Designing a minibinder for a TonB family C-terminal domain

This site poses a mixed chemical problem: an exposed strand edge offers backbone hydrogen bonds, while the surface beside it combines hydrophobic side chains with charged ones that are costly to strip of water. The target is a TonB family C-terminal domain-containing protein from Flavobacteriaceae, and the binder has 70 residues. All structures and changes in binding here are computed, and none has been checked by experiment.

Target: MKYIYLLTLLFLSANSFSQEEKEVKKAIIKSNDSLNGKEIDVPFSIIEDIPIAPGCESVEKNKRMECFNAYMTEHIQKHFKYPKAAAKKNIQGKVLVTFIINKDGFVEQIETNGGHELLRQEAYRIIDNLPQFRPGLLRGKPVKVQYGLPITFRLR

Starting binder: QEEELYFLFPWIFKEGDKYVIKLYYVRIKKKGGYREEKEIARVKVEEEEVFEKAKELVEEFMEEIEEELQ

Computed backbone of the complex, before any changes:
């Protein structure tokens, strides 16, 4: 099996000194639970200051991750609509949603993999409705932050 | 029919010379506003091990979620 690593080299210009910022490290996590065993890469970033969700701006730094998770959970629960055609046919499964929160705090490059197309479309829609965040920072500078979000759709 | 979502939030933070992997599990139901969220893994590792360990944890818990639901 081959791992695909996305390396983003950020060149910082400086007047008097060349300073190389440590690039945001990304990982690829492959899953065999996709359709027909096709590999699915799960990217995520290592960052010092995570993106700040709306309403999390005044939260203590050591609580910002929990605030982000709570915001995302509330957002997903609020927007989530099991596709009616999928529910009628008992279509269930796992979808991997990947996206970037860019240097301006906007969500971009939403991709979906795995599962039935109806489930992928719903996962895409949920993430596409995210508002602007405050961007993630690396040594005080805005950086792109990549997220992989495995989602399982179930009918009980 | 009950409509549910399960999802994972993986996080990796640098703490000193080591890295901490945190993994959060979330379950929500559409009806009734039900939520369950909990940290299901917290592992501190060296830099050279961090991505493989994160992969192992995510894969392990995705499999456990699937087994629990069946």
């Amino acid at each position: 099996m081959k791992y695909i690593y996305l390396l983003t080299l950020l060149f910082l210009s400086a007047n008097s000194f060349s300073q190389e910022e440590k690039e945001v490290k990304k990982a690829i996590i492959k899953s065999n639970d996709s359709l027909n065993g096709k590999e699915i890469d799960v990217p995520f970033s290592i960052i010092e200051d995570i993106p700040i969700a709306p309403g999390c701006e005044s939260v203590e730094k050591n609580k910002r991750m929990e605030c982000f998770n709570a915001y995302m959970t509330e957002h997903i629960q609020k927007h989530f609509k099991y596709p009616k055609a999928a529910a009628k046919k008992n279509i269930q499964g796992k979808v991997l949603v990947t996206f970037i929160i860019n240097k301006d705090g906007f969500v971009e490059q939403i991709e979906t993999n795995g599962g039935h197309e109806l489930l992928r479309q719903e996962a895409y829609r949920i993430i596409d409705n995210l508002p602007q965040f405050r961007p993630g920072l690396l040594r005080g500078k805005p950086v792109k932050v990549q997220y992989g979000l495995p989602i399982t759709f179930r009918l009980r | 029919q009950e409509e549910e979502l399960y999802f994972l939030f993986p996080w990796i933070f640098k703490e000193g010379d080591k890295y901490v992997i945190k993994l959060y599990y979330v379950r929500i139901k559409k009806k009734g506003g039900y939520r369950e969220e909990k940290e299901i893994a917290r592992v501190k590792v060296e830099e050279e091990e961090v991505f493989e360990k994160a992969k192992e944890l995510v894969e392990e818990f995705m499999e456990e979620i699937e087994e629990e639901l069946q």

The binder's first strand pairs with the target between its Pro150 and Arg156, and the second lies against a target helix. Below, residues belong to the binder unless marked as the target's. Each mutant is built on, and compared with, the best design so far.

1. Glutamine 1 to leucine, isoleucine 12 to valine, phenylalanine 13 to tyrosine and glutamate 47 to arginine together decrease predicted affinity. Val12 still touches target Phe44 and Ile46, but Tyr13 loses target Ile50. Arg47 gives up salt bridges to target Lys22 and Lys25, a plausible cost of reversing the charge.

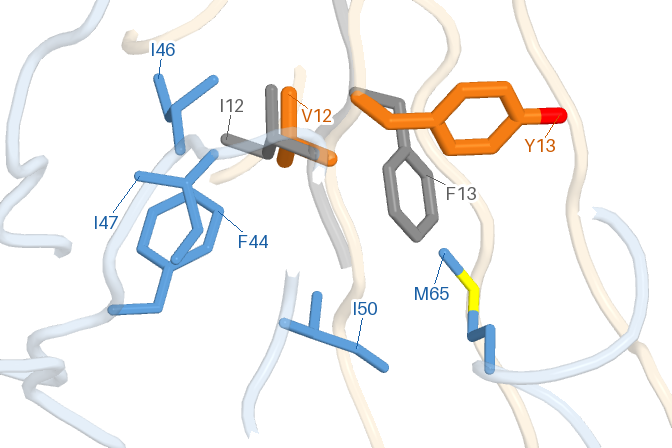
Isoleucine 12 to valine and phenylalanine 13 to tyrosine, old side chains gray and new orange, with target residues including Phe44, Ile46 and Met65 in blue. Here and below, any dashes link polar atoms that lie close in one sampled model; a bond that most other predictions lack is treated as absent in the text.

2. With tyrosine 6 to serine, tryptophan 11 to methionine, glutamate 47 to glutamine and leucine 69 to threonine, predicted affinity decreases. Ser6 keeps the backbone pairing but no longer rests against target Thr152 and Arg154. Met11 loses target Ile50, Phe68 and Tyr147 and the hydrogen bond to target Asn69, suggesting that a flexible chain substitutes poorly for the broad indole.

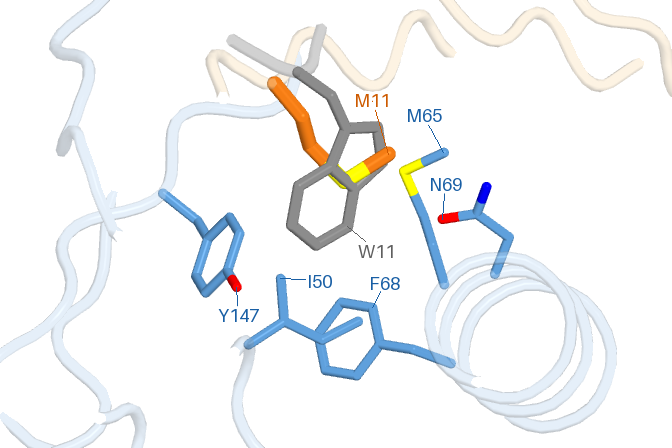
Tryptophan 11 to methionine, with target Ile50, Met65, Phe68, Asn69 and Tyr147.

3. Glutamate 47 to arginine, alanine 54 to lysine and leucine 69 to asparagine decrease predicted affinity. Ala54 sits against target Phe44, whereas the long, charged lysine finds no stable partner. The binder shifts and the salt bridges from position 47 disappear, which a hydrogen bond from Asn69 to target Arg156 apparently cannot offset.

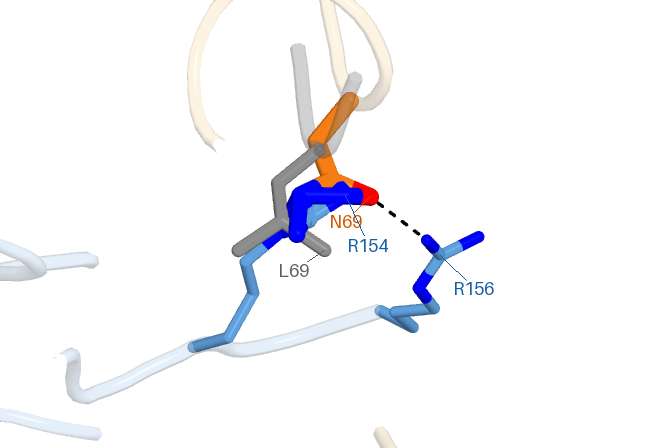
Leucine 69 to asparagine near target Arg154 and Arg156, with the old binder superimposed on the new pose.

4. This mutant combines glutamate 37 to isoleucine, phenylalanine 61 to tyrosine and leucine 69 to isoleucine, and predicted affinity increases. Glu37 only grazes the target helix, while Ile37 settles against target Thr73, perhaps because a nonpolar chain suits threonine's methyl group. Ile69 keeps target Arg154 but loses its Arg156, and Tyr61 has no lasting contact. All three mutations are carried forward.

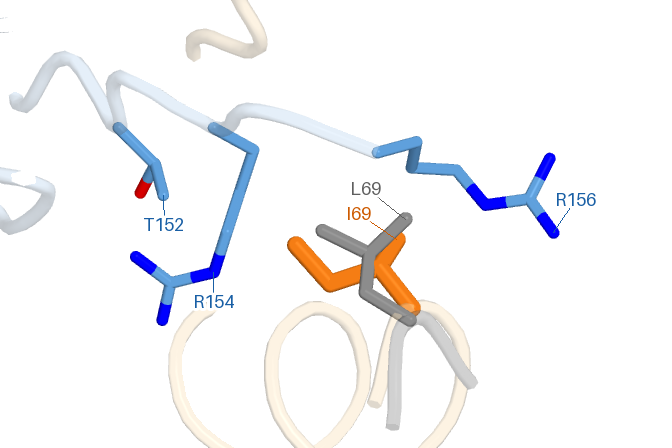
Leucine 69 to isoleucine, with target Thr152, Arg154 and Arg156.

5. After glutamate 2 to phenylalanine, proline 10 to alanine, alanine 54 to valine and glutamate 59 to aspartate, predicted affinity decreases sharply. The contacts do not explain this: Phe2 retains the backbone bond to target Arg156, and Ala10 and Val54 still touch target Phe44. Losing proline's rigidity is one possibility.

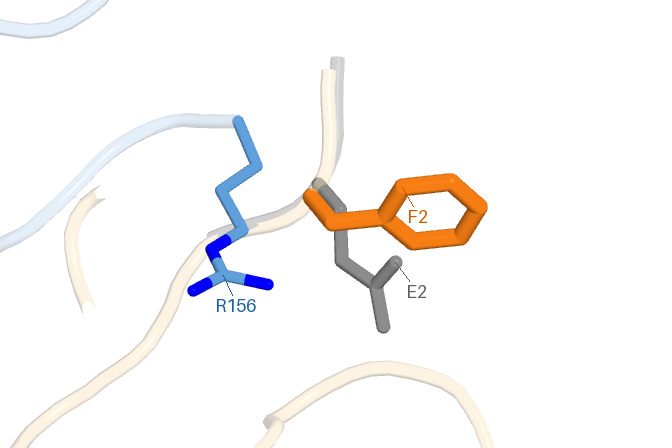
Glutamate 2 to phenylalanine beside target Arg156.

6. Glutamate 15 to histidine, tyrosine 19 to arginine and arginine 35 to threonine bring a large decrease in predicted affinity. The mutant cannot be placed reliably, so its contacts are unknown. Beforehand, Arg35 lies along target Thr73, Glu74 and Gln77, and Tyr19 covers target Ile46, where a charge may be unwelcome.

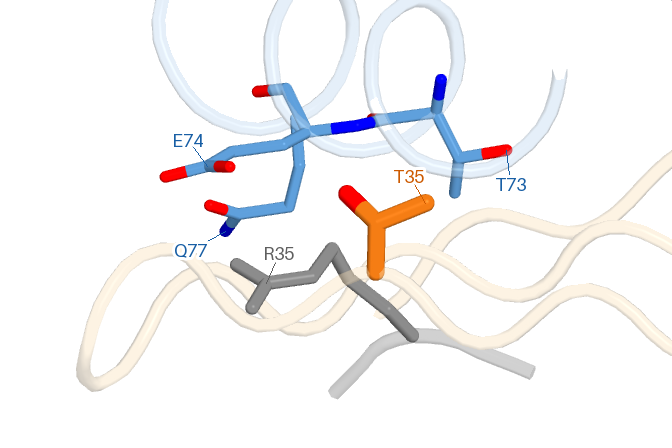
Arginine 35 to threonine, overlaid on the earlier pose, with target Thr73, Glu74 and Gln77.

7. Phenylalanine 7 to threonine, methionine 62 to phenylalanine and isoleucine 69 to valine leave predicted affinity about the same. Thr7 loses target Ile76 but hydrogen-bonds to the backbone of target Pro150, and Phe62 adds a backbone hydrogen bond to target Lys94. Gains and losses may cancel, and the mutations are not kept.

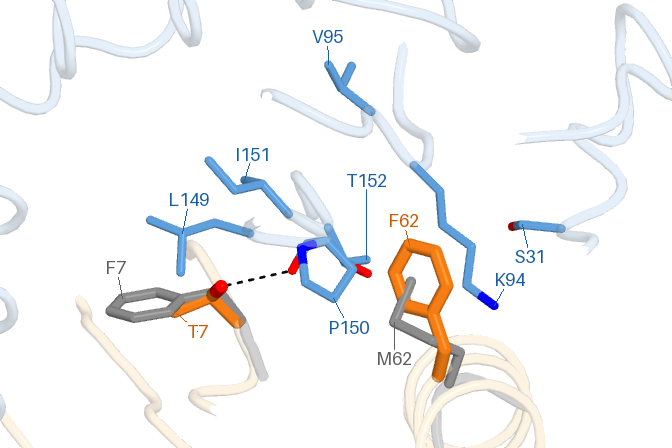
Methionine 62 to phenylalanine and phenylalanine 7 to threonine, near target Lys94, Pro150 and Ile151.

8. With glutamate 4 to glutamine, leucine 5 to phenylalanine and phenylalanine 9 to alanine, predicted affinity decreases steeply. No dependable complex emerges. In the parent, Leu5 nestles among target Phe80, Ile151 and Phe153, and Phe9 covers a patch including target Met72 and Leu149. The mutations may crowd the first site and empty the second.

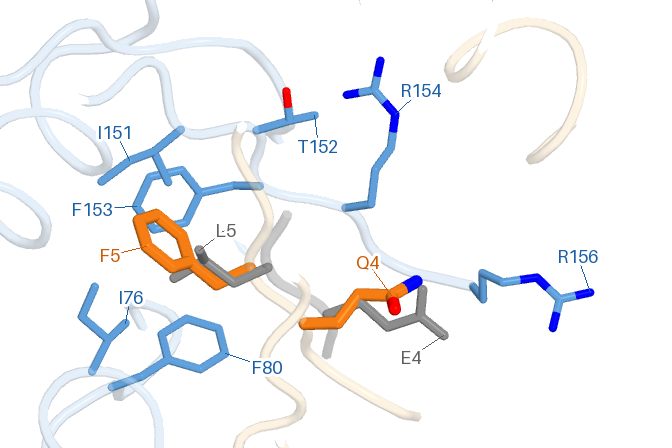
Leucine 5 to phenylalanine and glutamate 4 to glutamine, overlaid on the earlier pose, near target Phe80, Phe153 and Arg156.

9. Glutamine 1 to methionine, phenylalanine 7 to leucine and valine 50 to alanine increase predicted affinity. Met1 offers a more hydrophobic partner to target Leu155, Leu7 keeps target Ile151 while losing its Ile76, and Ala50 makes no consistent contact. Elsewhere, Lys55 gains a salt bridge to target Asp41, so the source of the gain is uncertain. This becomes the best design so far.

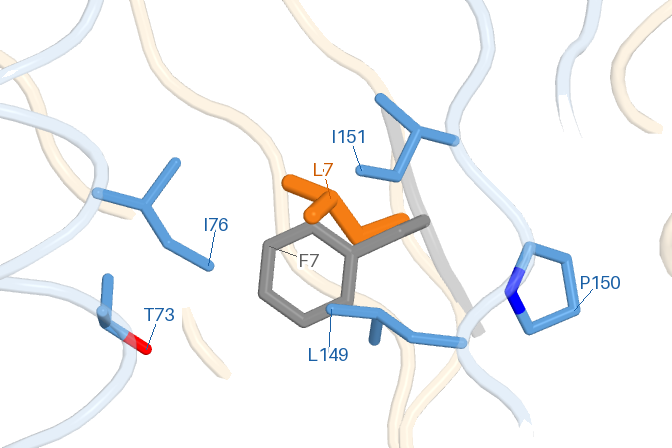
Phenylalanine 7 to leucine, with target Ile76, Leu149 and Ile151.

10. Here tyrosine 6, glycine 33, phenylalanine 51 and isoleucine 69 all go to glutamate, and predicted affinity decreases. Glu6 forms salt bridges with target Arg154 and Arg156, and Glu69 with the former. However, position 51 lets go of target Phe44 and Ile46, and the binder moves. The new charge pairs probably cannot repay the lost hydrophobic contact.

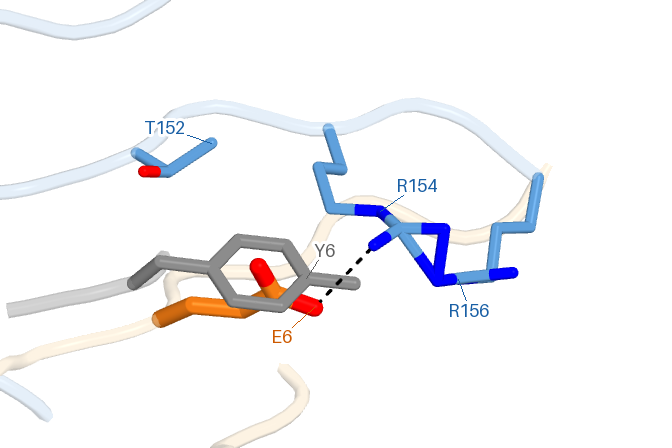
Tyrosine 6 to glutamate beside target Thr152, Arg154 and Arg156.

11. Lysine 14 to tyrosine, lysine 30 to methionine and isoleucine 65 to threonine greatly decrease predicted affinity. Met30 still touches target Phe80 but lacks the amine to hydrogen-bond with its backbone, which may contribute to the binder's shift in position. Residues 14 and 65 lose only marginal contacts.

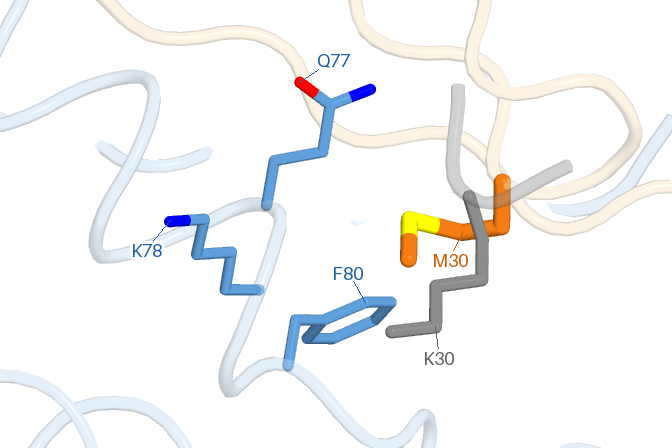
Lysine 30 to methionine, with target Gln77, Lys78 and Phe80.

12. For glutamate 2 to aspartate, leucine 5 to isoleucine, tyrosine 19 to glutamate and glutamate 66 to threonine, the decrease in predicted affinity is large. Ile5, branched closer to the backbone, no longer reaches target Ile151. Glu19 only brushes target Ile46, which also loses Phe51. Poorer coverage of both hydrophobic areas is a likely cause.

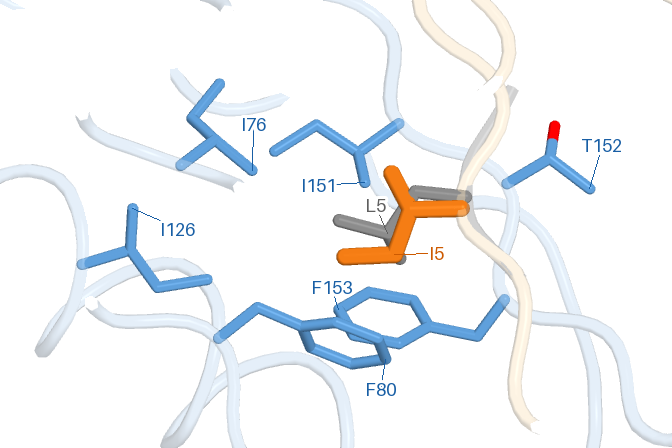
Leucine 5 to isoleucine among target Phe80, Ile151 and Phe153.

13. Glutamate 4 to aspartate, leucine 7 to phenylalanine, phenylalanine 13 to valine and glutamate 56 to aspartate decrease predicted affinity sharply. The shorter Asp4 keeps its backbone pairing but loses the salt bridge to target Arg156, and Val13 hardly reaches target Met65. Phe7 touches more of the target than leucine does, apparently without compensating.

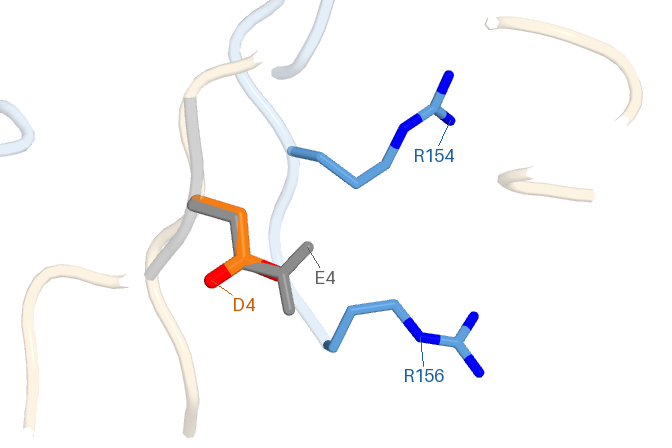
Glutamate 4 to aspartate beside target Arg154 and Arg156.

14. With phenylalanine 13 to tyrosine, isoleucine 40 to valine, lysine 44 to glutamate and glutamate 64 to lysine, predicted affinity increases. The contacts offer no clear reason: Tyr13 lies on target Met65 as phenylalanine does, the other mutated residues have no stable target partner, and Lys55 loses its salt bridge. Tyr13 also appears in mutant 1, suggesting that its companions caused that decrease. All four mutations are kept.

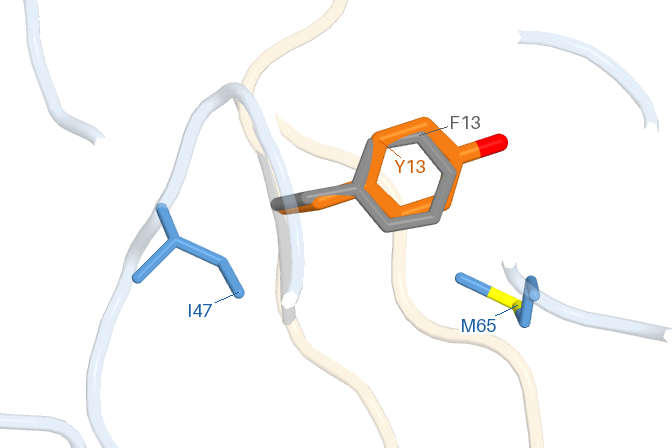
Phenylalanine 13 to tyrosine, with target Ile47 and Met65.

15. Arginine 35 to threonine, glutamate 63 to lysine and glutamate 67 to lysine leave predicted affinity essentially unchanged. Thr35 retains target Thr73 and Gln77 while losing its Glu74, and neither lysine engages the target. Since Thr35 is tolerated here, position 19 or 15 is the likelier problem in mutant 6. The best design so far stands.

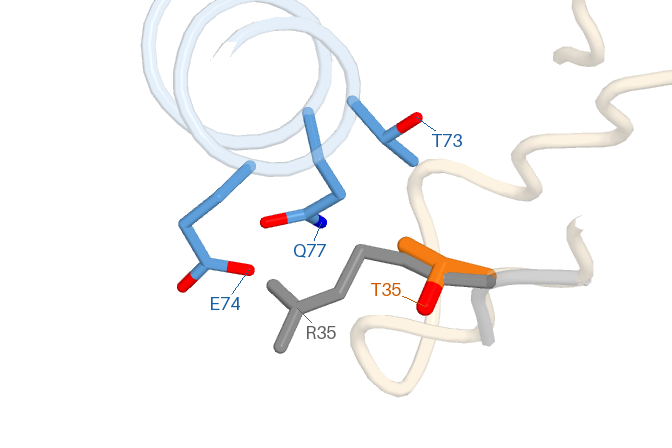
Arginine 35 to threonine beside target Thr73, Glu74 and Gln77.

16. This mutant carries glutamate 4 to tyrosine, phenylalanine 9 to proline, isoleucine 28 to threonine and arginine 35 to lysine, and predicted affinity decreases greatly. Its placement is too uncertain for reading contacts. Tyr4 cannot form a salt bridge with target Arg156, Pro9 removes a ring and may distort the strand, and Thr28 is a more polar partner for target Ile76.

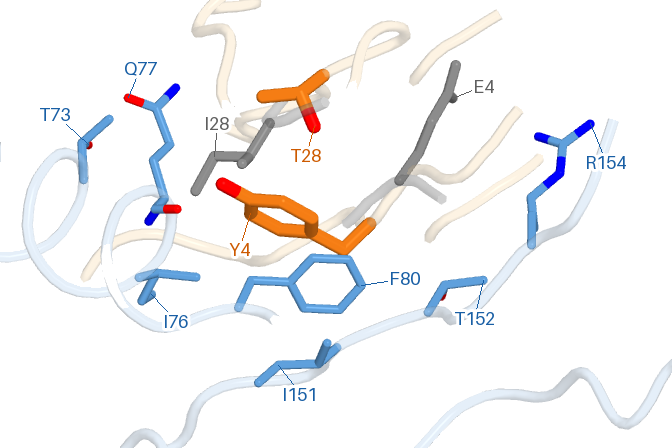
Glutamate 4 to tyrosine and isoleucine 28 to threonine, with target Ile76, Gln77 and Arg154.

17. Lysine 14 to glycine, lysine 30 to leucine, glutamate 47 to methionine and phenylalanine 51 to isoleucine decrease predicted affinity. Gly14 loses the backbone pairing with target Ile47. Leu30 trades hydrogen bonds to the backbone of target Gln77 and Phe80 for contact with target Tyr82, and Ile51 only skims target Phe44 and Ile46. Any of these losses could contribute.

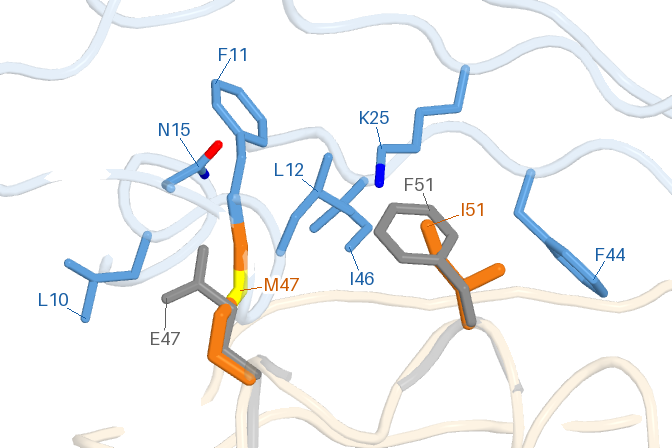
Phenylalanine 51 to isoleucine and glutamate 47 to methionine near target Lys25, Phe44 and Ile46, with the old binder superimposed on the new pose.

18. After methionine 1 to alanine, tryptophan 11 to methionine, glycine 33 to alanine and glutamate 47 to aspartate, predicted affinity decreases steeply. Ala1 scarcely reaches target Leu155, and the binder shifts. Met11 loses target Ile47, Ile50 and Pro51 and the hydrogen bond to target Asn69, echoing mutant 2 and again pointing to the indole.

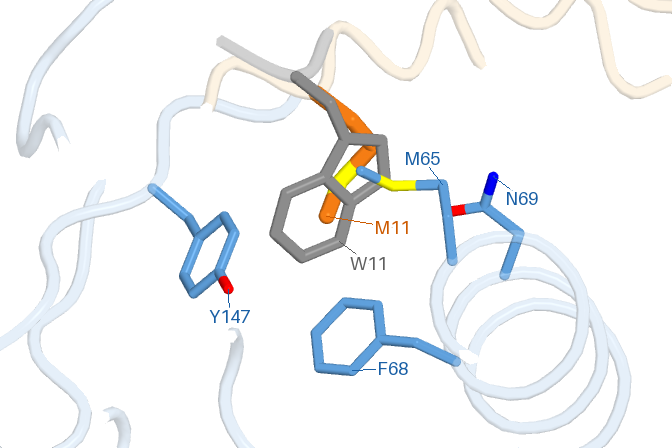
Tryptophan 11 to methionine near target Met65, Phe68, Asn69 and Tyr147, with the old binder superimposed on the new pose.

19. Leucine 5 to methionine, lysine 14 to histidine, tyrosine 24 to valine and alanine 50 to leucine produce a large decrease in predicted affinity. Met5 keeps leucine's partners and adds target Ile76, so the cause may lie elsewhere. His14 loses the pairing with target Ile47, and the smaller Val24 largely withdraws from target Met65 and Asn69.

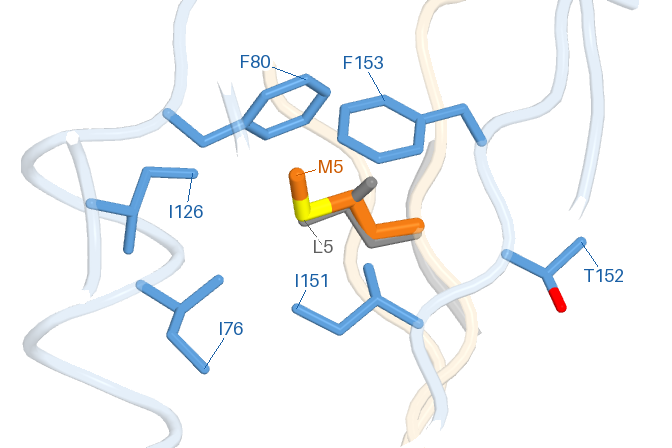
Leucine 5 to methionine among target Ile76, Phe80, Ile151 and Phe153.

The best design overall is mutant 14, which also carries the mutations of mutants 4 and 9. Its predicted affinity is far higher than the starting design's, and its interface is modelled with confidence.

Final binder: MEEELYLLFPWIYKEGDKYVIKLYYVRIKKKGGYREIKEVARVEVEEEEAFEKAKELVEEYMEKIEEEIQ

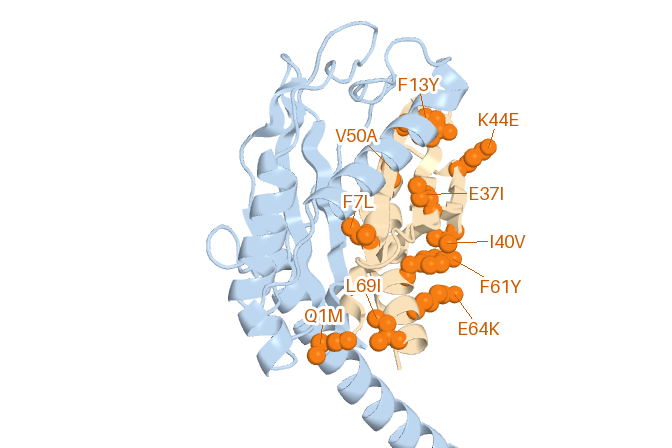
The final complex, with the target pale blue, the binder pale orange and side chains that differ from the start as orange spheres.

What this target wants has to be inferred, because every mutation comes in a group. The predictions favor a strand whose residues 2, 4, 6 and 8 pair with the target's backbone, with hydrophobic side chains filling the adjacent surface. That means leucine at 5 and 7 around target Ile151, phenylalanine at 9 against target Met72, and tryptophan at 11, which both covers hydrophobic surface and hydrogen-bonds to target Asn69.

Around that strand, they favor aromatic rings at 13 and 24 on target Met65 and at 19 and 51 on target Ile46, a small residue at 54, and nonpolar chains at 1, 37 and 69. The preferred polar residues are Glu4, long enough to reach target Arg156, and Lys14 and Lys30, which both bond to the target's backbone. Position 35 appears more forgiving. The predictions argue against shrinking the aromatic side chains at 9, 11, 13 and 24, placing charges against target Phe44 and Ile46, or trading hydrophobic contact for extra salt bridges.